The target was a nucleotidyl transferase of the AbiEii/AbiGii toxin family, from the Terrabacteria group. Its site spanned strands rich in charged residues, with neighbouring loops and stretches of helix.

Target sequence: MAESKLLLQQKALQDEASEVADELRLYELLSQAGEPVRVGSSALGLMVWRDLDMTVKCSRLNQQLTAQIASELMLHAGVRELKFINDTGVYNTDPAYPDGLYIGLKYKSQRGKEWKMDIWFVDEPERQPDLKHIVTMPEQLTQERREAILQIKSDWASRDEYGKTVRSYDIYTAVLEENIRTPEQFQAWLGQRSMNKE

Starting nanobody (VHH): QVQLVESGGALVQPGGSLRLSCAASGFGDSIVVTRWYRQAPGKEREWVAGIVVDIDPFSYEDSVEGRFTISRDDARNTVYLQMNSLKPEDTAVYYCTKQFGFGRRIDNSLYWGQGTQVTVSS

All complex structures and binding outcomes were computed rather than measured. Residues were numbered sequentially along each chain, not by an antibody scheme. Every substitution was in the binder, and each mutant was compared with its parent, the best design up to then.

## Mutant 1

With p.Gly101Ile + p.Arg104Tyr in CDR3, the nanobody was predicted to bind worse. The pair removed a flexible glycine and a positive charge, but neither design had a reliable pose, so contacts could not explain the result.

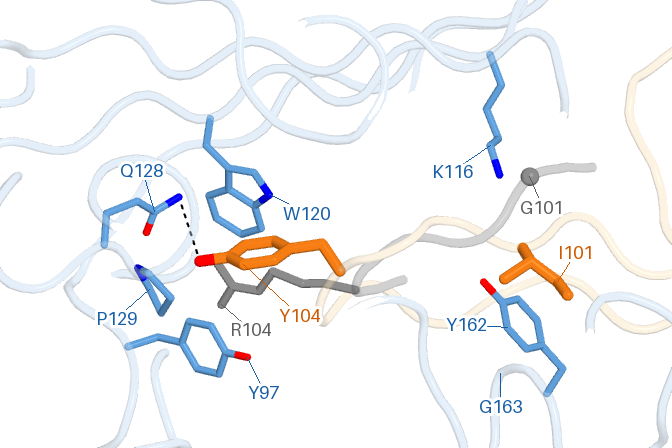
Binder p.Gly101Ile + p.Arg104Tyr near target Tyr97, Trp120 and Tyr162, with old side chains gray, new ones orange and target residues blue. Dashes in these pictures mark polar contacts in a single prediction; a bond that most other predictions lack is treated as absent in the text.

## Mutant 2

With p.Val33Leu + p.Phe58Tyr, predicted binding weakened. The substitutions enlarged a CDR1 side chain and added a hydroxyl in CDR2. The binder's placement remained uncertain, and their effects could not be separated.

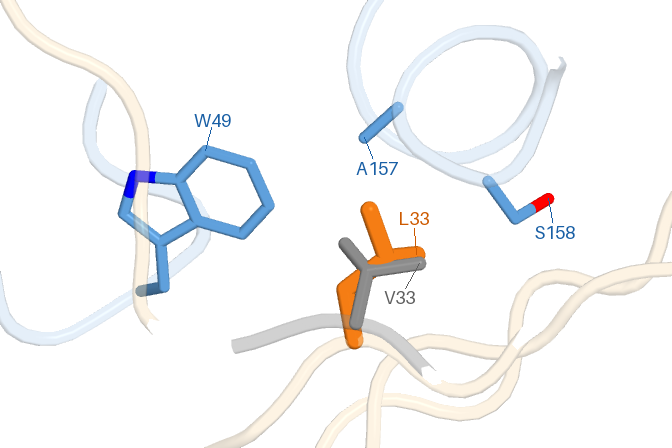
Binder p.Val33Leu beside target Trp49, Ala157 and Ser158.

## Mutant 3

For p.Ser109Tyr, the computed call was worse. A large aromatic replaced a small polar residue in CDR3, but no dependable pose emerged to show why it hurt.

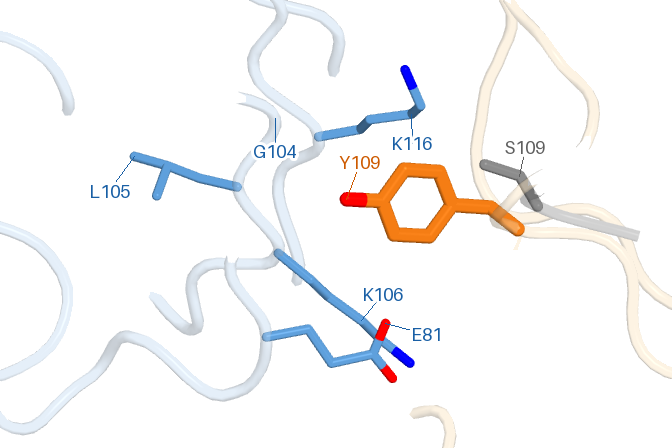
Binder p.Ser109Tyr near target Glu81, Lys106 and Lys116.

## Mutant 4

With p.Asp29Val + p.Phe102Tyr in place, the binder was expected to bind less well. CDR1 lost a charge and a CDR3 ring gained a hydroxyl, again without trustworthy contacts to interpret.

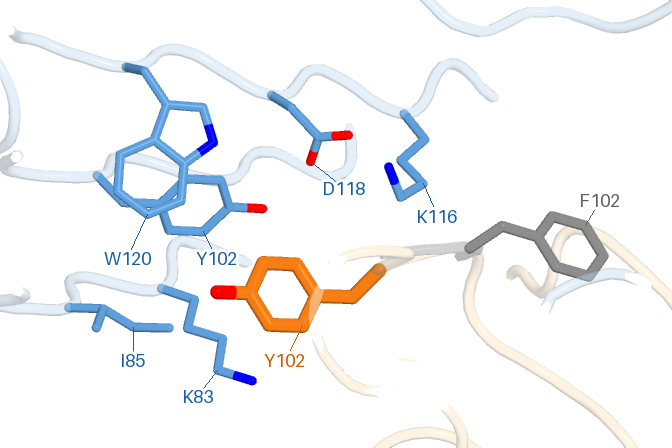
Binder p.Phe102Tyr near target Ile85, Tyr102 and Trp120, with the parent laid onto the mutant's pose.

## Mutant 5

With p.Arg35Gln, modelled binding declined. This CDR1 side chain became shorter and neutral, and the complex stayed too uncertain to supply a reason. The starting design remained the parent.

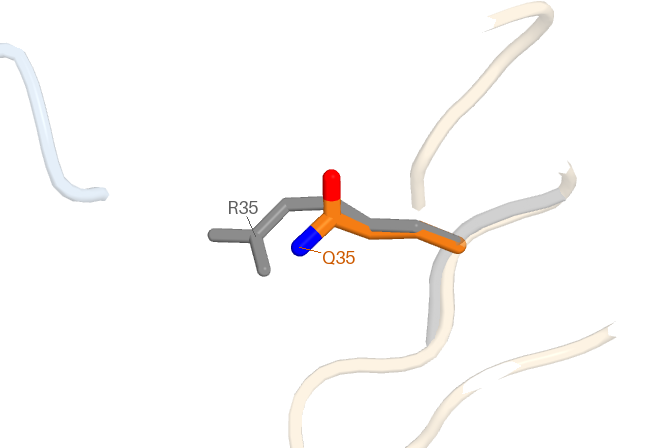
Binder p.Arg35Gln, with the parent laid onto the mutant's pose and no target residue close enough to draw.

## Mutant 6

For p.Phe100Glu + p.Asn108Glu, both in CDR3, the predicted call was better. Unlike its parent, the mutant had a credible pose. Binder Glu100 formed salt bridges with target Arg80 and Lys106 and rested against that lysine, although it also lay near the like-charged target Glu114. Binder Glu108 made no consistent contact. An acid plausibly suited this basic patch better than phenylalanine, but neither substitution was isolated here. Both were carried forward.

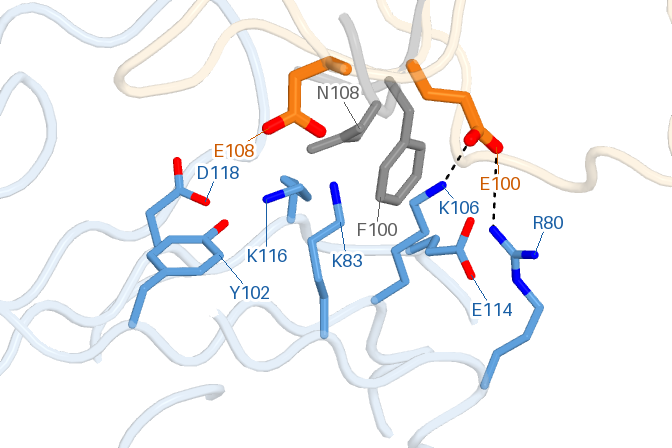
Binder p.Phe100Glu + p.Asn108Glu with target Arg80, Lys83, Lys106 and Glu114.

## Mutant 7

With p.Ser109Tyr placed on the new parent, the binder was predicted to bind better. Serine had only grazed target Lys106, whereas tyrosine lay against target Lys83 and Lys116 and hydrogen-bonded to target Tyr102. Its ring probably suited the lysines' long hydrocarbon stems. Binder Arg35 and Arg104 also gained hydrogen bonds, to the target Tyr162 backbone and target Asn92 respectively. The contrast with mutant 3 suggested that the benefit depended on the surrounding CDR3 sequence. Tyr109 was kept.

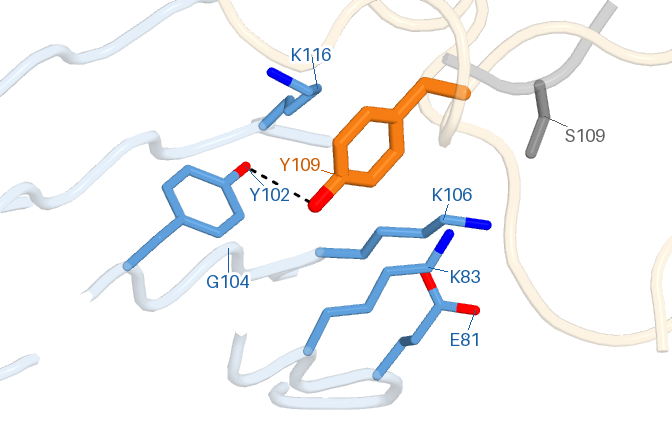
Binder p.Ser109Tyr among target Lys83, Tyr102, Lys106 and Lys116.

## Mutant 8

With p.Glu108Val, predicted binding weakened sharply. In this parent, binder Glu108 had formed a salt bridge with target Lys83 and leaned on target Ile85. Valine retained only the backbone hydrogen bond to Lys83, and binder Arg104 and Tyr111 lost hydrogen bonds too. The short, branched side chain may have lacked the reach to cover this strand.

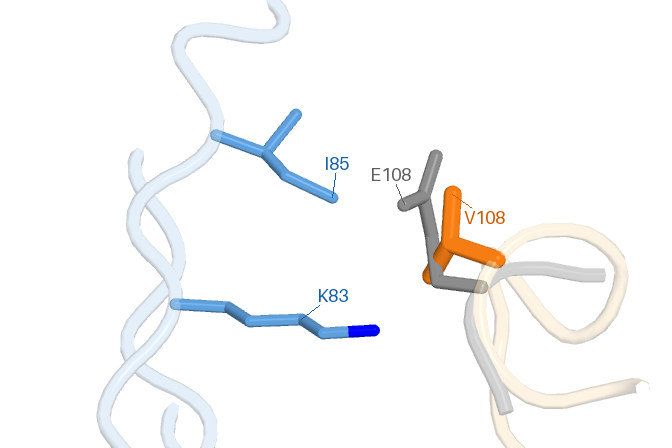
Binder p.Glu108Val beside target Lys83 and Ile85.

## Mutant 9

For p.Arg104Gln, the computed call was worse. The CDR3 arginine had paired with target Asp87, hydrogen-bonded to target Asn92 and lain against target Tyr97 and Trp120. Glutamine merely brushed Tyr97. A long, flat-ended cation apparently fitted this acidic and aromatic patch, and new contacts from binder Gly103 and Arg105 did not compensate.

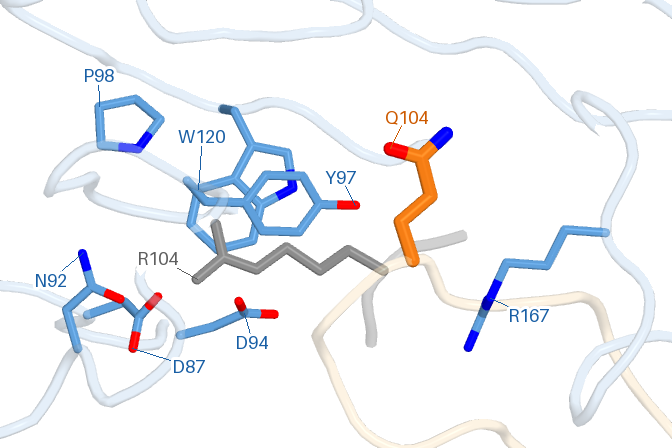
Binder p.Arg104Gln with target Asp87, Asn92, Tyr97 and Trp120.

## Mutant 10

With p.Pro57Ser in CDR2, the binder was expected to bind far better. Proline had made no lasting contact, while serine hydrogen-bonded to the backbone of target Ser154, in a helix. The backbone of binder Phe102 also gained a hydrogen bond to target Asp51. The new hydroxyl, release from proline's rigidity, or both could have been responsible. This mutant became the parent.

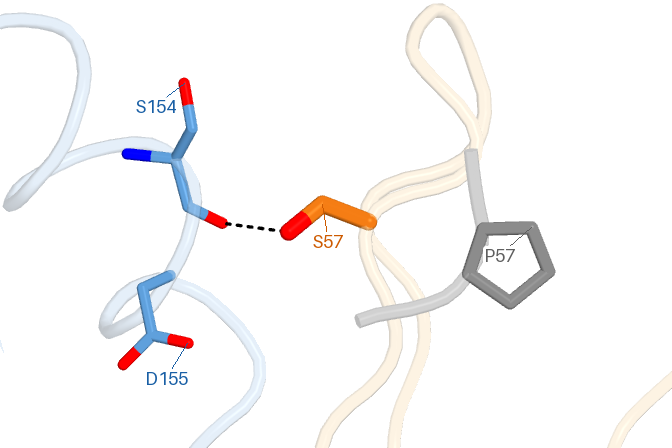
Binder p.Pro57Ser next to target Ser154 and Asp155.

## Mutant 11

With p.Glu108Leu, modelled binding held about steady. Leucine gave up the salt bridge and backbone hydrogen bond to target Lys83 but still covered target Lys83 and Ile85. Valine had not done so, albeit on an earlier parent, which suggested that packing mattered more here than charge. The parent was retained.

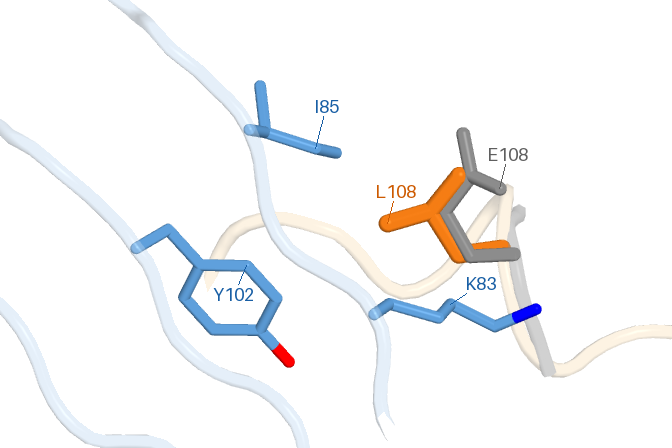
Binder p.Glu108Leu near target Lys83, Ile85 and Tyr102.

## Mutant 12

For p.Val52Thr + p.Tyr109Glu, the predicted call was far worse. In CDR2, valine had sat against target Ala157 and Ser158, which the more polar threonine only skimmed. Glutamate at binder position 109 lost tyrosine's packing among the target lysines and its hydrogen bond to target Tyr102. Its complementary charge yielded no salt bridge. Either loss of fit could have driven the drop.

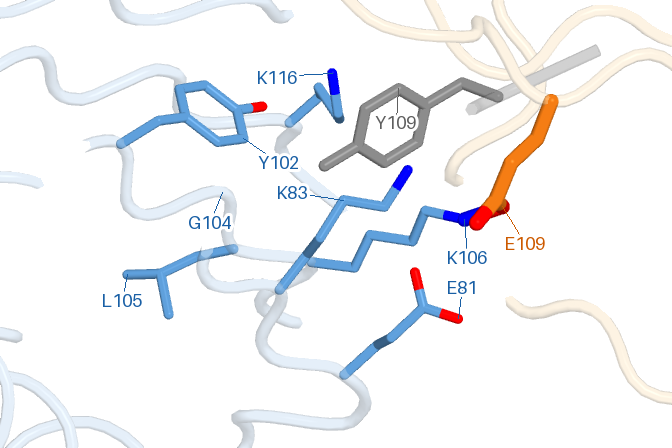
Binder p.Tyr109Glu with target Lys83, Tyr102, Lys106 and Lys116.

## Mutant 13

With p.Glu100Tyr in place, the binder was predicted to bind worse. Tyrosine still touched target Lys106 and removed the like charge near target Glu81 and Glu114, but it forfeited the salt bridges to target Arg80 and Lys106. The acid's attraction seemed to outweigh its repulsion, consistent with mutant 6.

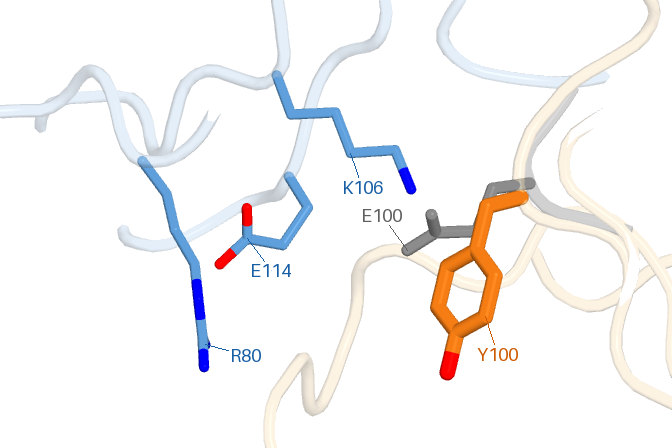
Binder p.Glu100Tyr beside target Arg80, Lys106 and Glu114.

## Mutant 14

With p.Ile106Asn + p.Glu108Leu, computed binding improved. The CDR3 asparagine kept isoleucine's contact with target Gly163 and added a hydrogen bond to its backbone, a natural partner for an amide. Leucine again covered target Lys83 and Ile85. Because p.Glu108Leu alone had been neutral on this same parent, the gain most likely came from Asn106. Both substitutions were carried forward.

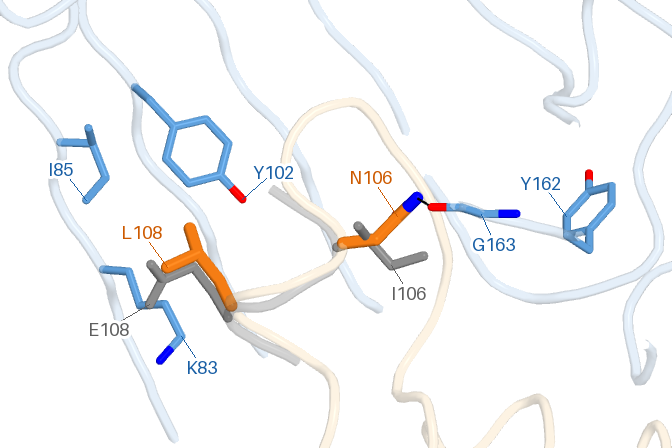
Binder p.Ile106Asn + p.Glu108Leu with target Lys83, Ile85, Tyr162 and Gly163.

## Mutant 15

For p.Phe102Ile + p.Gly103Pro, the modelled call was far worse. Binder Phe102 had nestled against target Trp49, Tyr162 and Gly163, with its backbone bonded to target Asp51 and Lys116. Isoleucine instead met target Ile85 and Tyr102. Proline engaged target Asp118 and Trp120, whereas glycine had made only faint contacts, but binder Glu100 lost its salt bridge to target Arg80. CDR3 appeared to have shifted, through loss of the ring, a stiffer backbone or both.

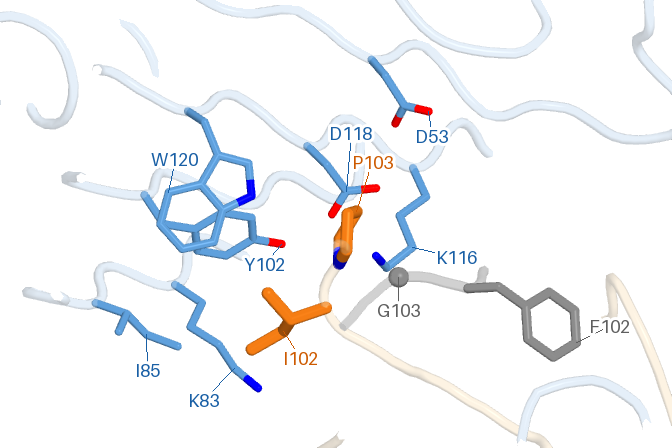
Binder p.Phe102Ile + p.Gly103Pro near target Ile85, Tyr102, Asp118 and Trp120, with the parent laid onto the mutant's pose.

## Mutant 16

With p.Asp29Val + p.Ser57Ala in place, the binder was expected to bind much less well. Valine scarcely reached target Glu114, against which aspartate had rested. Alanine touched target Ser154 but lacked serine's hydrogen bond. Binder Ser30 and Glu100 also lost polar contacts. The result fitted a role for the Ser57 hydroxyl without isolating it.

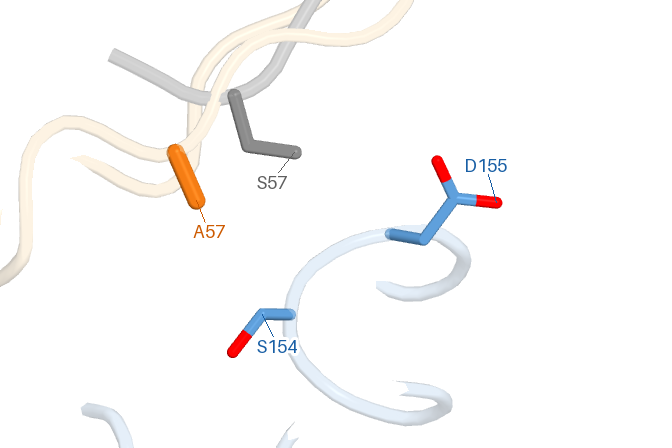
Binder p.Ser57Ala next to target Ser154 and Asp155.

## Mutant 17

With p.Asp29Pro + p.Gly50Glu, predicted binding fell steeply. Binder Asp29 had contacted target Glu114, and binder Gly50, in CDR2, had grazed target Ser158. The mutant could not be placed reliably, so a distorted CDR1 or crowding by the glutamate remained conjecture.

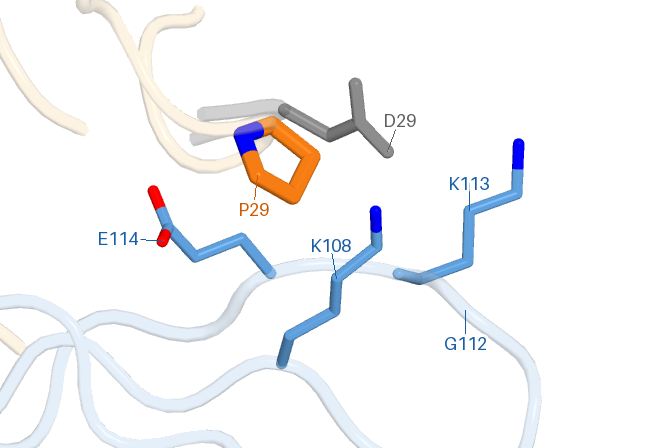
Binder p.Asp29Pro near target Lys113 and Glu114, with the mutant laid onto the parent's pose.

## Mutant 18

For p.Ser30Gly, the computed call was no clear difference. The CDR1 serine had hydrogen-bonded to and packed against target Glu114, while glycine only brushed it and target Lys106. Binder Glu100 also lost its salt bridge to that lysine. The contacts did not explain why these losses were tolerated, and the parent was retained.

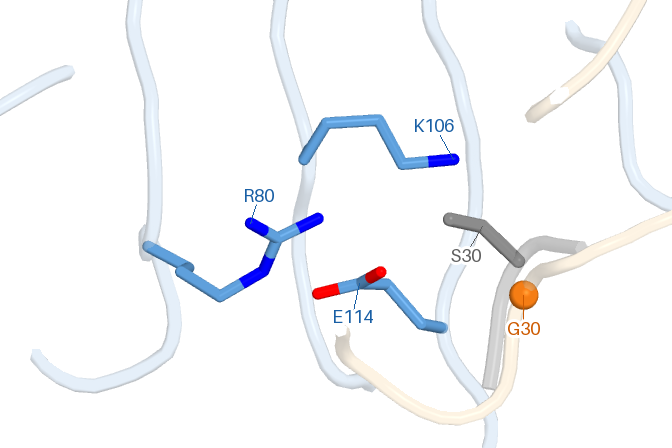
Binder p.Ser30Gly near target Arg80, Lys106 and Glu114.

## Final design and target preferences

Mutant 14 was the best overall, carrying p.Pro57Ser + p.Phe100Glu + p.Ile106Asn + p.Asn108Leu + p.Ser109Tyr relative to the start. It had a confidently modelled interface and was predicted to bind far better than the starting design.

Final sequence: QVQLVESGGALVQPGGSLRLSCAASGFGDSIVVTRWYRQAPGKEREWVAGIVVDIDSFSYEDSVEGRFTISRDDARNTVYLQMNSLKPEDTAVYYCTKQEGFGRRNDLYLYWGQGTQVTVSS

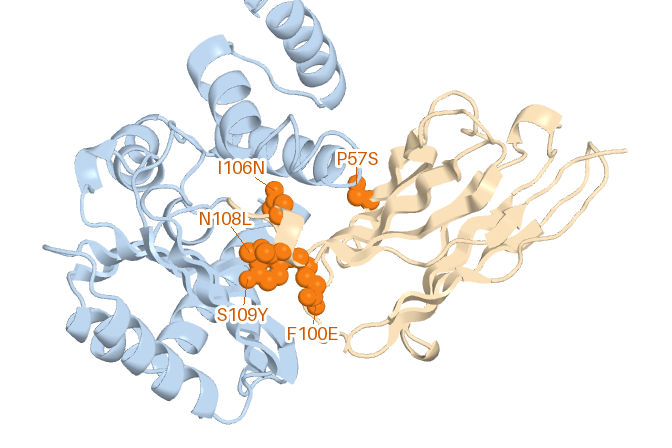
The whole final complex, with the target pale blue, the binder pale orange and side chains differing from the start as orange spheres.

The predictions favored a binder whose CDR3 matched the target's strands with an acid at position 100 for target Arg80 and Lys106, arginine at 104 for target Asp87 and nearby aromatics, and tyrosine at 109 among the target lysines, the last only once positions 100 and 108 had changed. Binder position 108 accepted leucine or glutamate, either able to reach target Ile85.

Against exposed target backbone, they favored small polar side chains, namely binder Ser57 at target Ser154 and binder Asn106 at target Gly163. Binder Phe102 and Val52 supplied nonpolar packing, and binder Arg35, Tyr37 and Trp47 hydrogen-bonded along target residues 157 to 164, though none of these was varied alone in that pose.

The predictions argued against an aromatic at binder position 100, glutamine at 104 and valine at 108. On the weaker evidence of paired substitutions, they also disfavored proline at 29 or 103, glutamate at 50 or 109, threonine at 52, and removal of the Phe102 ring or the Ser57 hydroxyl.